Target, a SnoaL-like domain-containing protein from Dikarya: MPTQEEQQNLAVVTEYFDAYWNKANPEIVDKLCVDDFVINYPMHGPRYGKEAAKEMMRGLKEAFPDISFRVCQHPLIASGPYVVGRWIGGGTHTSVAISDLAVGSLDHANTGKKIYFSEITVFTLRDGKIVDETAEEGTLTALQQLGLVAQPNPGKEIKYLHE

Starting minibinder, 91 residues: MSKTRAELLAEAEELIEEAVEEFVELVEEHGFKVMAQLEGRRNANIFVKNPDTNAYYQVFIEVEIEGDELTVEYKEMSEEFLRELREAMAQ

This is the structural model for those sequences.
């Protein structure tokens, strides 16, 4: 059974993820993260500090106004200062061009391209605040969906257990 | 005719929203505070606090799909949470 500290960490990550990733509301970073917070998603590369973390989501939401990720498959997992979550989601590129991607950019507005992929994130907490958010995600899948990376087997389809 | 996967998922999404709303209403009616919740397409992670004990509890609600049948499952409900909820409901 999780300790009370671990249960509090689970609650912090739940509130954080709902605001930042599910609802694309990055202002939650001011409440729940430390000043030198690091957010590190392979799609975007590491961002250092609260303002950079907020700017990352603002840029993503400007390009994908419907961007949203949801909890999937199992409950959040806590162990000591760490919380692990599994997520799935994405959005459709219906607005501004974006250059904040690891391998390239969408140089034109409103390409209509849709991303939908899953990921696992490990949060590190200290004294009830998030210090580090580091993920492994379906980056290749997302980039193929955006047409930025070739799809080597175009007749095949990625299936997700829980959709 | 049997339902498509897409139809079942849409029904599950509606059902999870209803289940979460009912769960939240139940626990808040009996003195618990909902501290945070995160909803997936057919599941939800909800954290509640008993202000009398200062304890936090994670509850995971999931809509399971078996054939054309949808069922709501409540997971991660600790024995301590269940005991506290039952005591609050008995008052």
């Amino acid at each position: 059974m999780p300790t009370q500290e671990e249960q509090q960490n689970l609650a912090v990550v739940t509130e954080y993820f709902d605001a930042y990733w599910n609802k694309a509301n990055p202002e939650i970073v001011d409440k729940l993260c430390v000043d030198d917070f690091v957010i590190n998603y392979p799609m975007h590369g590491p961002r250092y500090g609260k303002e950079a973390a907020k700017e990352m989501m603002r840029g993503l939401k400007e390009a994908f106004p419907d961007i949203s990720f949801r909890v999937c498959q199992h409950p959040l997992i806590a162990s000591g200062p760490y919380v692990v979550g599994r997520w799935i989601g994405g959005g459709t590129h219906t607005s501004v061009a974006i250059s904040d991607l690891a391998v390239g950019s969408l140089d034109h507005a409103n390409t209509g391209k849709k991303i939908y992929f899953s990921e696992i994130t490990v949060f590190t907490l200290r004294d009830g605040k998030i210090v580090d958010e580091t993920a492994e995600e379906g980056t290749l899948t997302a980039l193929q969906q955006l047409g930025l990376v070739a799809q080597p087997n175009p007749g095949k389809e990625i299936k997700y257990l829980h959709e | 005719m049997s339902k498509t996967r897409a139809e079942l998922l849409a029904e599950a999404e509606e059902l999870i929203e209803e289940a979460v709303e009912e769960f939240v209403e139940l626990v808040e009616e009996h003195g618990f505070k909902v501290m945070a919740q995160l909803e997936g397409r057919r599941n939800a992670n909800i954290f509640v606090k008993n202000p009398d004990t200062n304890a936090y509890y994670q509850v995971f609600i999931e809509v399971e799909i078996e054939g054309d049948e949808l069922t709501v499952e409540y997971k991660e409900m600790s024995e301590e949470f269940l005991r506290e909820l039952r005591e609050a409901m008995a008052q």

The site ran along a target helix from Q4 to D18, across strand residues R70, V71 and W87, and onto the H74–L76 loop and the C-terminal tail. The starting binder laid A36, F47 and Y56 against the helix, L38 between helix and strands, and Q58 and F60 against the loop. Every structure and binding effect here was computed rather than measured.

## Mutant 1: G40W and Y56D

G40W with Y56D was expected to weaken binding, and no reliable complex emerged. Binder Y56 had covered target Q7, Q8 and A11, a job that a short, charged aspartate would probably do poorly. Adding bulk at the binder's loop glycine could also have hurt.

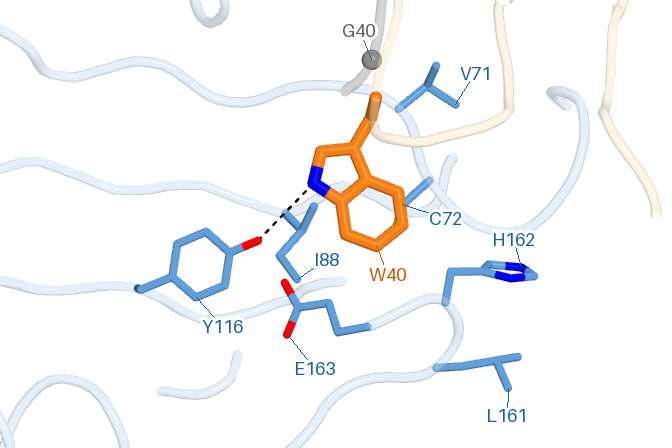
G40W, with the old residue gray, the new one orange, and target residues including V71, C72 and H162 blue. These views use one predicted model apiece and draw its polar contacts as dashes; the text follows the consensus of the predictions, so the two can differ.

## Mutant 2: E39R and N45E

E39R and N45E improved predicted binding, making this the current lead. Binder N45 had only grazed the target, whereas E45 rested against target T14 and L76 and hydrogen-bonded to the L76 backbone. Binder position 39 stayed peripheral, so glutamate's longer reach seemed the likelier cause, though neither mutation was tested alone.

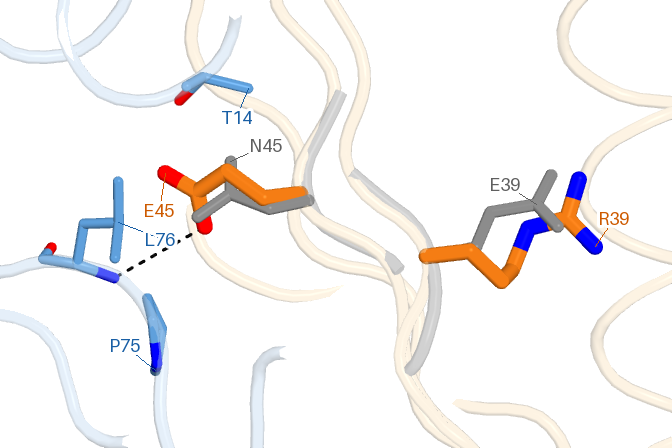
N45E and E39R with target T14, P75 and L76.

## Mutant 3: Q37A and F47I

Q37A plus F47I gave a far better predicted binder, which became the current lead. I47 kept the ring's contacts with target L10 and A11 but gave up Q7 and T14, while binder position 37 remained marginal. Binder Q58 gained contact with target L10, binder R5 a hydrogen bond to the target's Y160 backbone, and binder E13 a salt bridge to target R70. Smaller side chains may have let the surfaces settle together.

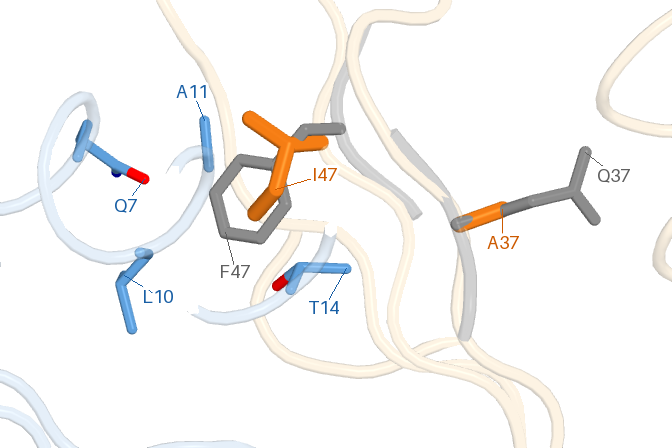
F47I and Q37A with target Q7, L10, A11 and T14.

## Mutant 4: E45W and I47V

E45W with I47V was expected to reduce binding. W45 covered more surface and hydrogen-bonded to target T14, but lost the bond to the target's L76 backbone. The shorter V47 exchanged target L10 for T14, and polar links to target R70, Y160 and E163 disappeared.

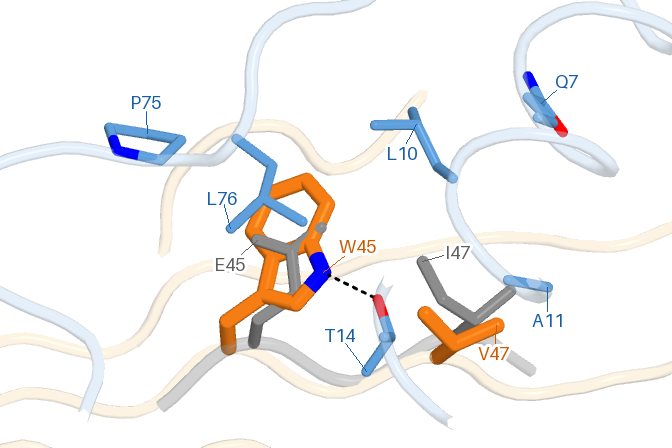
E45W and I47V with target L10, A11, T14 and L76.

## Mutant 5: L38R and E45W

L38R and E45W made predicted binding far worse, with no dependable placement on the target. Binder L38 had nestled against target F17, D18, V71 and W87. Burying arginine's charge in that mostly nonpolar patch was plausibly costly, on top of losing the binder's E45.

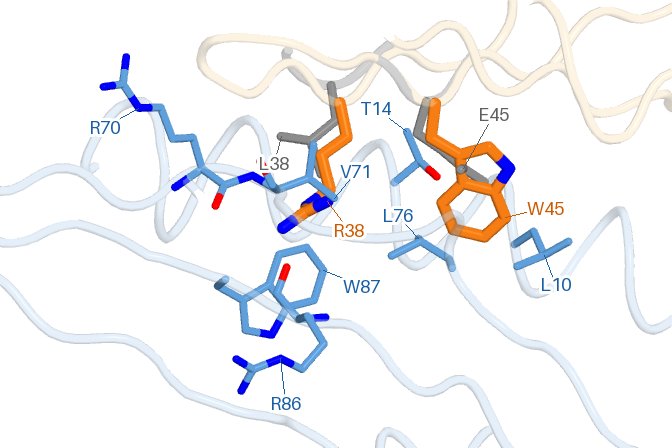
L38R and E45W overlaid on the earlier design's pose, with target T14, V71, L76 and W87.

## Mutant 6: R39Y and E45F

R39Y plus E45F was modelled as a worse binder. F45 lay against target L10, P75 and L76, but its ring could not replace glutamate's hydrogen bond, and Y39 hardly reached the target. Links to target R70, Y160 and E163 were lost again.

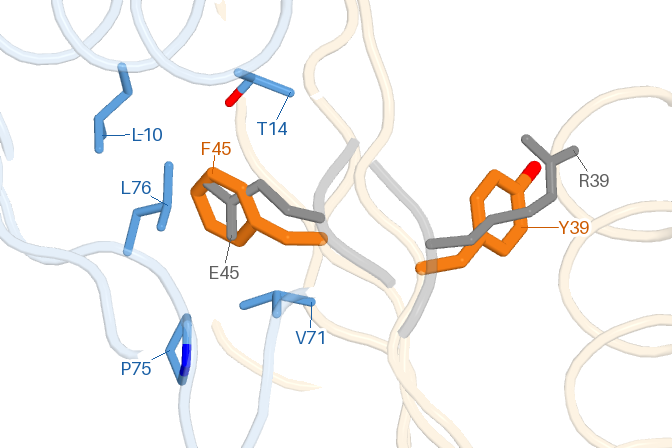
E45F and R39Y with target L10, V71, P75 and L76.

## Mutant 7: G40L and Q58L

G40L with Q58L was expected to weaken binding sharply, and the complex became uncertain. Binder Q58 had touched target L10 and hydrogen-bonded to Q7 and the L76 backbone. Leucine has no side-chain amide for hydrogen bonding, though restricting the binder's glycine loop was another possible cause.

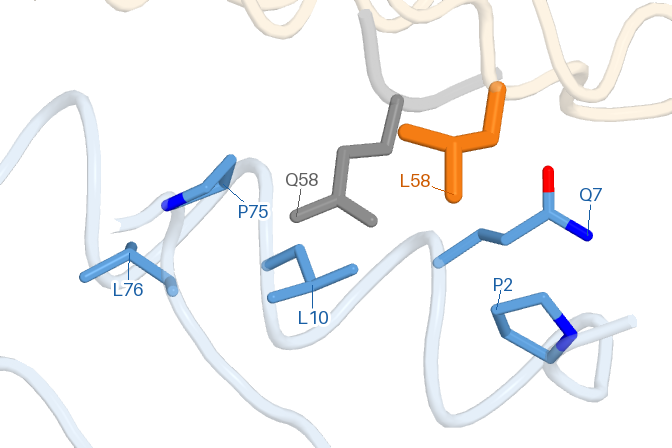
Q58L with target Q7, L10, P75 and L76.

## Mutant 8: A36K and R39E

A36K and R39E left predicted binding much poorer, without a trustworthy pose. Binder A36 had sat against target T14 and E15, where lysine might have fitted badly despite the nearby negative charge. R39E also undid part of mutant 2, so blame could not be assigned.

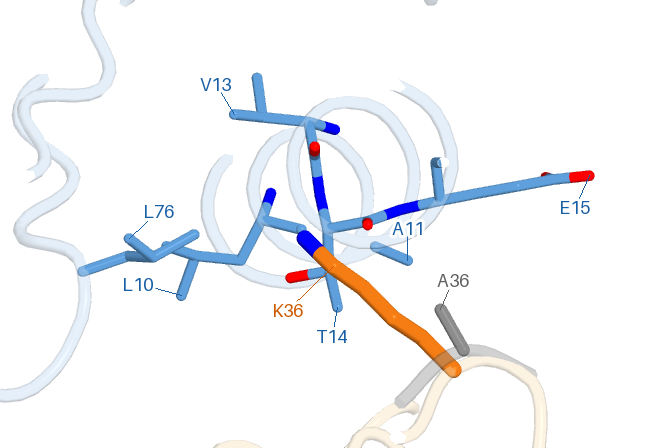
A36K overlaid on the earlier design's pose, with target A11, T14 and E15.

## Mutant 9: Y56K and E62D

Y56K plus E62D gave a far worse predicted binder that could not be placed reliably. Binder E62 had only skimmed target Q73, so suspicion fell on losing the tyrosine's flat surface against target Q7, Q8 and A11.

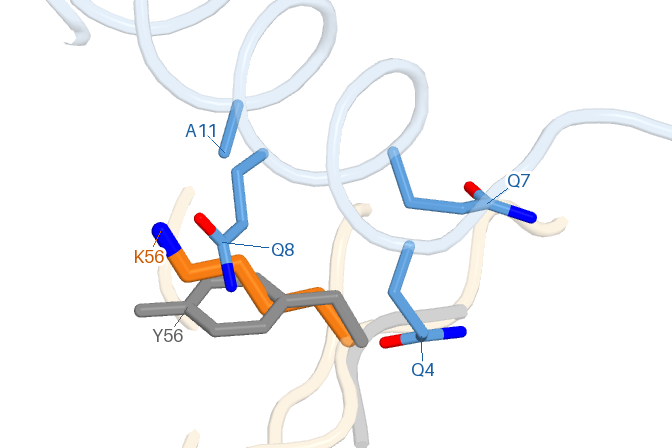
Y56K overlaid on the earlier design's pose, with target Q4, Q7, Q8 and A11.

## Mutant 10: R39L and Y57Q

R39L with Y57Q was expected to weaken binding greatly. Both positions made only glancing contact before and after. Binder R5 lost its hydrogen bond to target Y160, but the contacts did not explain so large a drop.

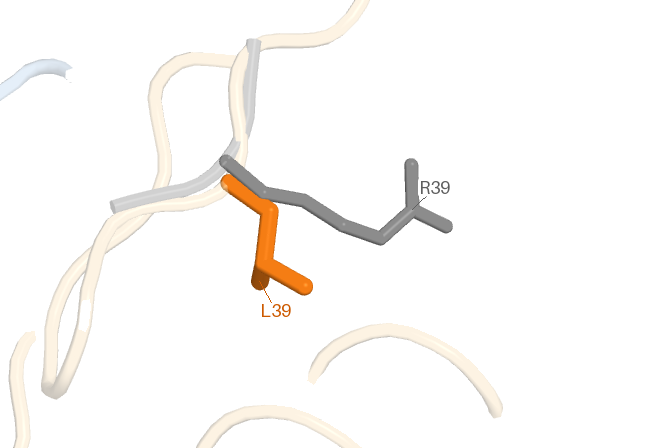
Close-up of R39L in the binder.

## Mutant 11: E64I and Q91E

E64I and Q91E left predicted binding about the same and were not kept. Neither position had lasting contact with the target, before or after. Salt bridges to target R70 and E163 vanished, suggesting that they contributed little.

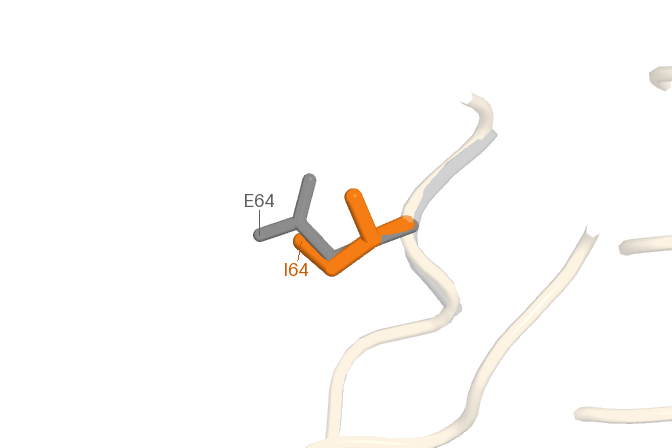
Close-up of E64I in the binder.

## Mutant 12: A36M and E45L

A36M plus E45L was computed to be a far worse binder. M36 reached beyond target T14 and E15 to D18, while L45 touched target P75 and L76 without the hydrogen bond. Binder I47 lost target L10, and binder Y56 shifted its backbone bond from target Q4 to Q7, hinting at a disturbed fit along the helix.

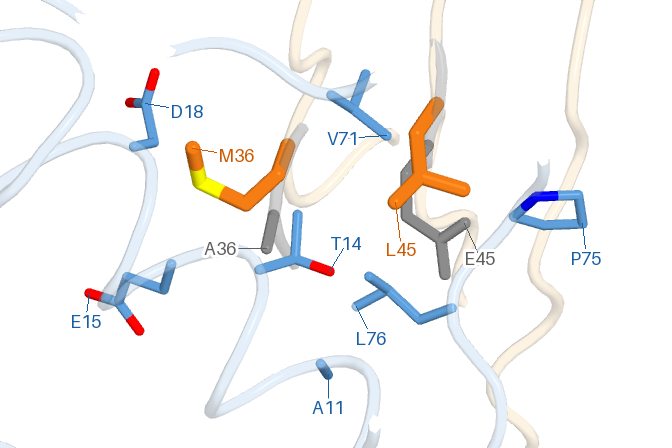
E45L and A36M with target T14, E15, D18, P75 and L76.

## Mutant 13: A36H and A37G

A36H with A37G was expected to improve binding, and it replaced mutant 3 as the current lead. H36 kept target T14 and E15, added A11 and hydrogen-bonded to E15, while G37 stayed marginal. Binder L38 gained target T14 and L76, and binder I47 regained T14, although links to target R70, Y160 and E163 were lost. Histidine plausibly suited this partly acidic spot by both packing and donating a hydrogen bond, but glycine may have helped too.

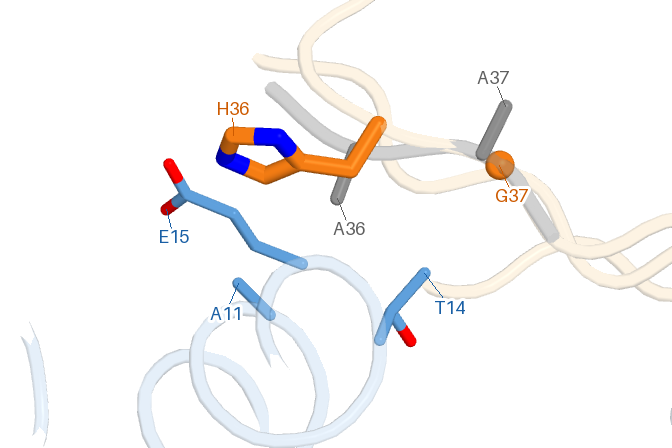
A36H and A37G with target A11, T14 and E15.

## Mutant 14: R42L and E45M

R42L and E45M made modelled binding far worse. M45 touched target T14, P75 and L76, but became another nonpolar replacement lacking the bond to the L76 backbone. L42 lost arginine's light contact with the target's tail, and binder R5 and Q58 lost hydrogen bonds to target L161 and Q7, respectively.

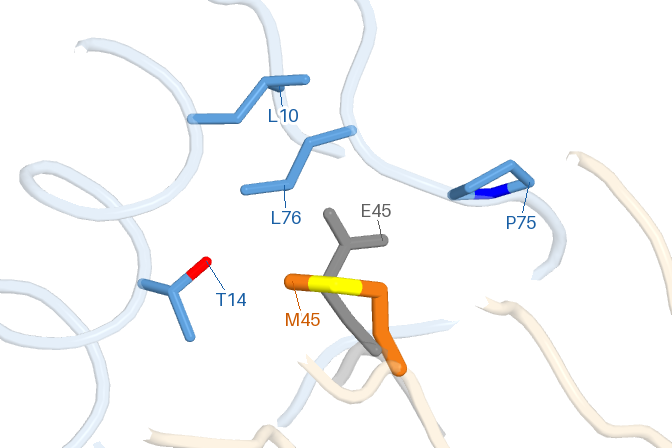
E45M with target L10, T14, P75 and L76.

## Mutant 15: R42W and Q58N

R42W plus Q58N gave a much weaker predicted binder. W42 gained packing against target H162 and E163, while binder R5 lost its bond to target L161. N58 kept target L10 and added a hydrogen bond to Q7, but no longer bonded to the L76 backbone, perhaps because asparagine is a methylene shorter.

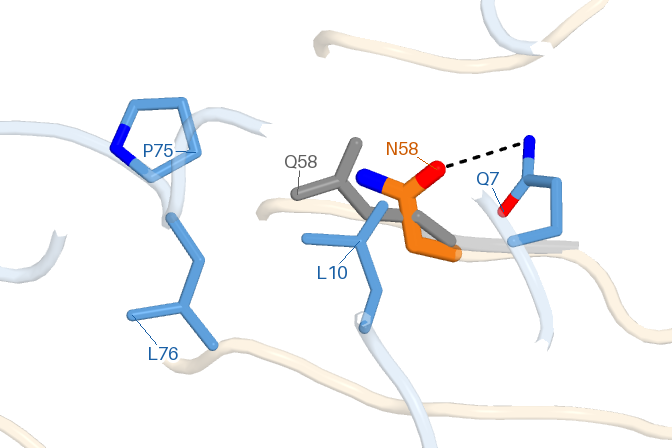
Q58N with target Q7, L10, P75 and L76.

## Mutant 16: L38G and E62Y

L38G with E62Y was expected to weaken binding severely, and no convincing complex remained. Binder L38 had contacted target T14, F17, D18, V71, L76 and W87, whereas binder E62 was peripheral. Removing the leucine side chain most likely took away a hydrophobic anchor.

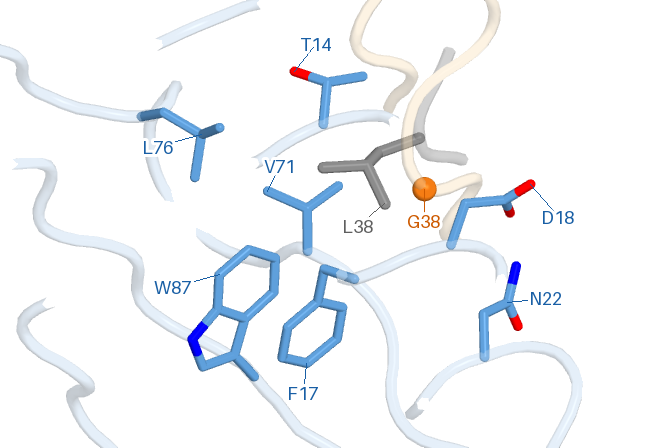
L38G with target F17, D18, V71, L76 and W87.

## Mutant 17: R39K and Y56H

R39K and Y56H made predicted binding worse. K39 stayed at the margin, as arginine had. H56 kept the backbone hydrogen bond to target Q4 and contact with Q7, but lost Q8 and A11, suggesting that the smaller ring covered too little of the helix.

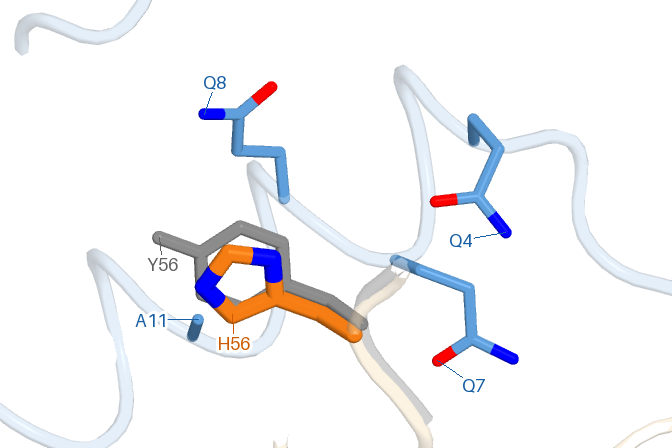
Y56H with target Q4, Q7, Q8 and A11.

## What the predictions favored

The best design overall was mutant 13: MSKTRAELLAEAEELIEEAVEEFVELVEEHGFKVMHGLRGRRNAEIIVKNPDTNAYYQVFIEVEIEGDELTVEYKEMSEEFLRELREAMAQ

It carried A36H, Q37G, E39R, N45E and F47I, and was predicted to bind far better than the start, with a confidently modelled interface.

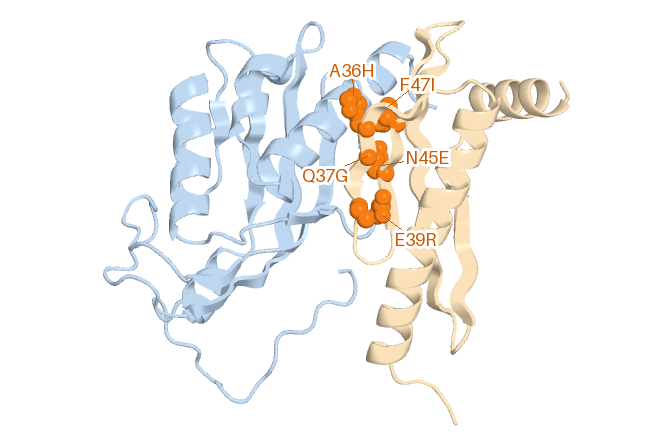
The final complex, with the target pale blue, the binder pale orange and side chains that differ from the start as orange spheres.

Because mutations came in pairs, individual preferences remained inferences. The predictions favored a hydrophobic anchor, binder L38, against target F17, V71 and W87. Along the target helix they favored a branched aliphatic at binder 47, a broad aromatic at 56, and a hydrogen-bonding histidine at 36 facing target E15. The target's L76 backbone was best served by polar side chains with enough reach, binder E45 and Q58. At the binder's margins, a small residue at 37, arginine at 39 and glycine at 40 were the safest choices, though contacts did not show why.

The changes to avoid in the binder were charging or removing the side chain at 38, replacing tyrosine at 56 with something smaller or charged, shortening 58, and making 45 or 58 hydrophobic. Every mutant that gave up a hydrogen bond to the target's L76 backbone was predicted to bind worse, even when it gained packing.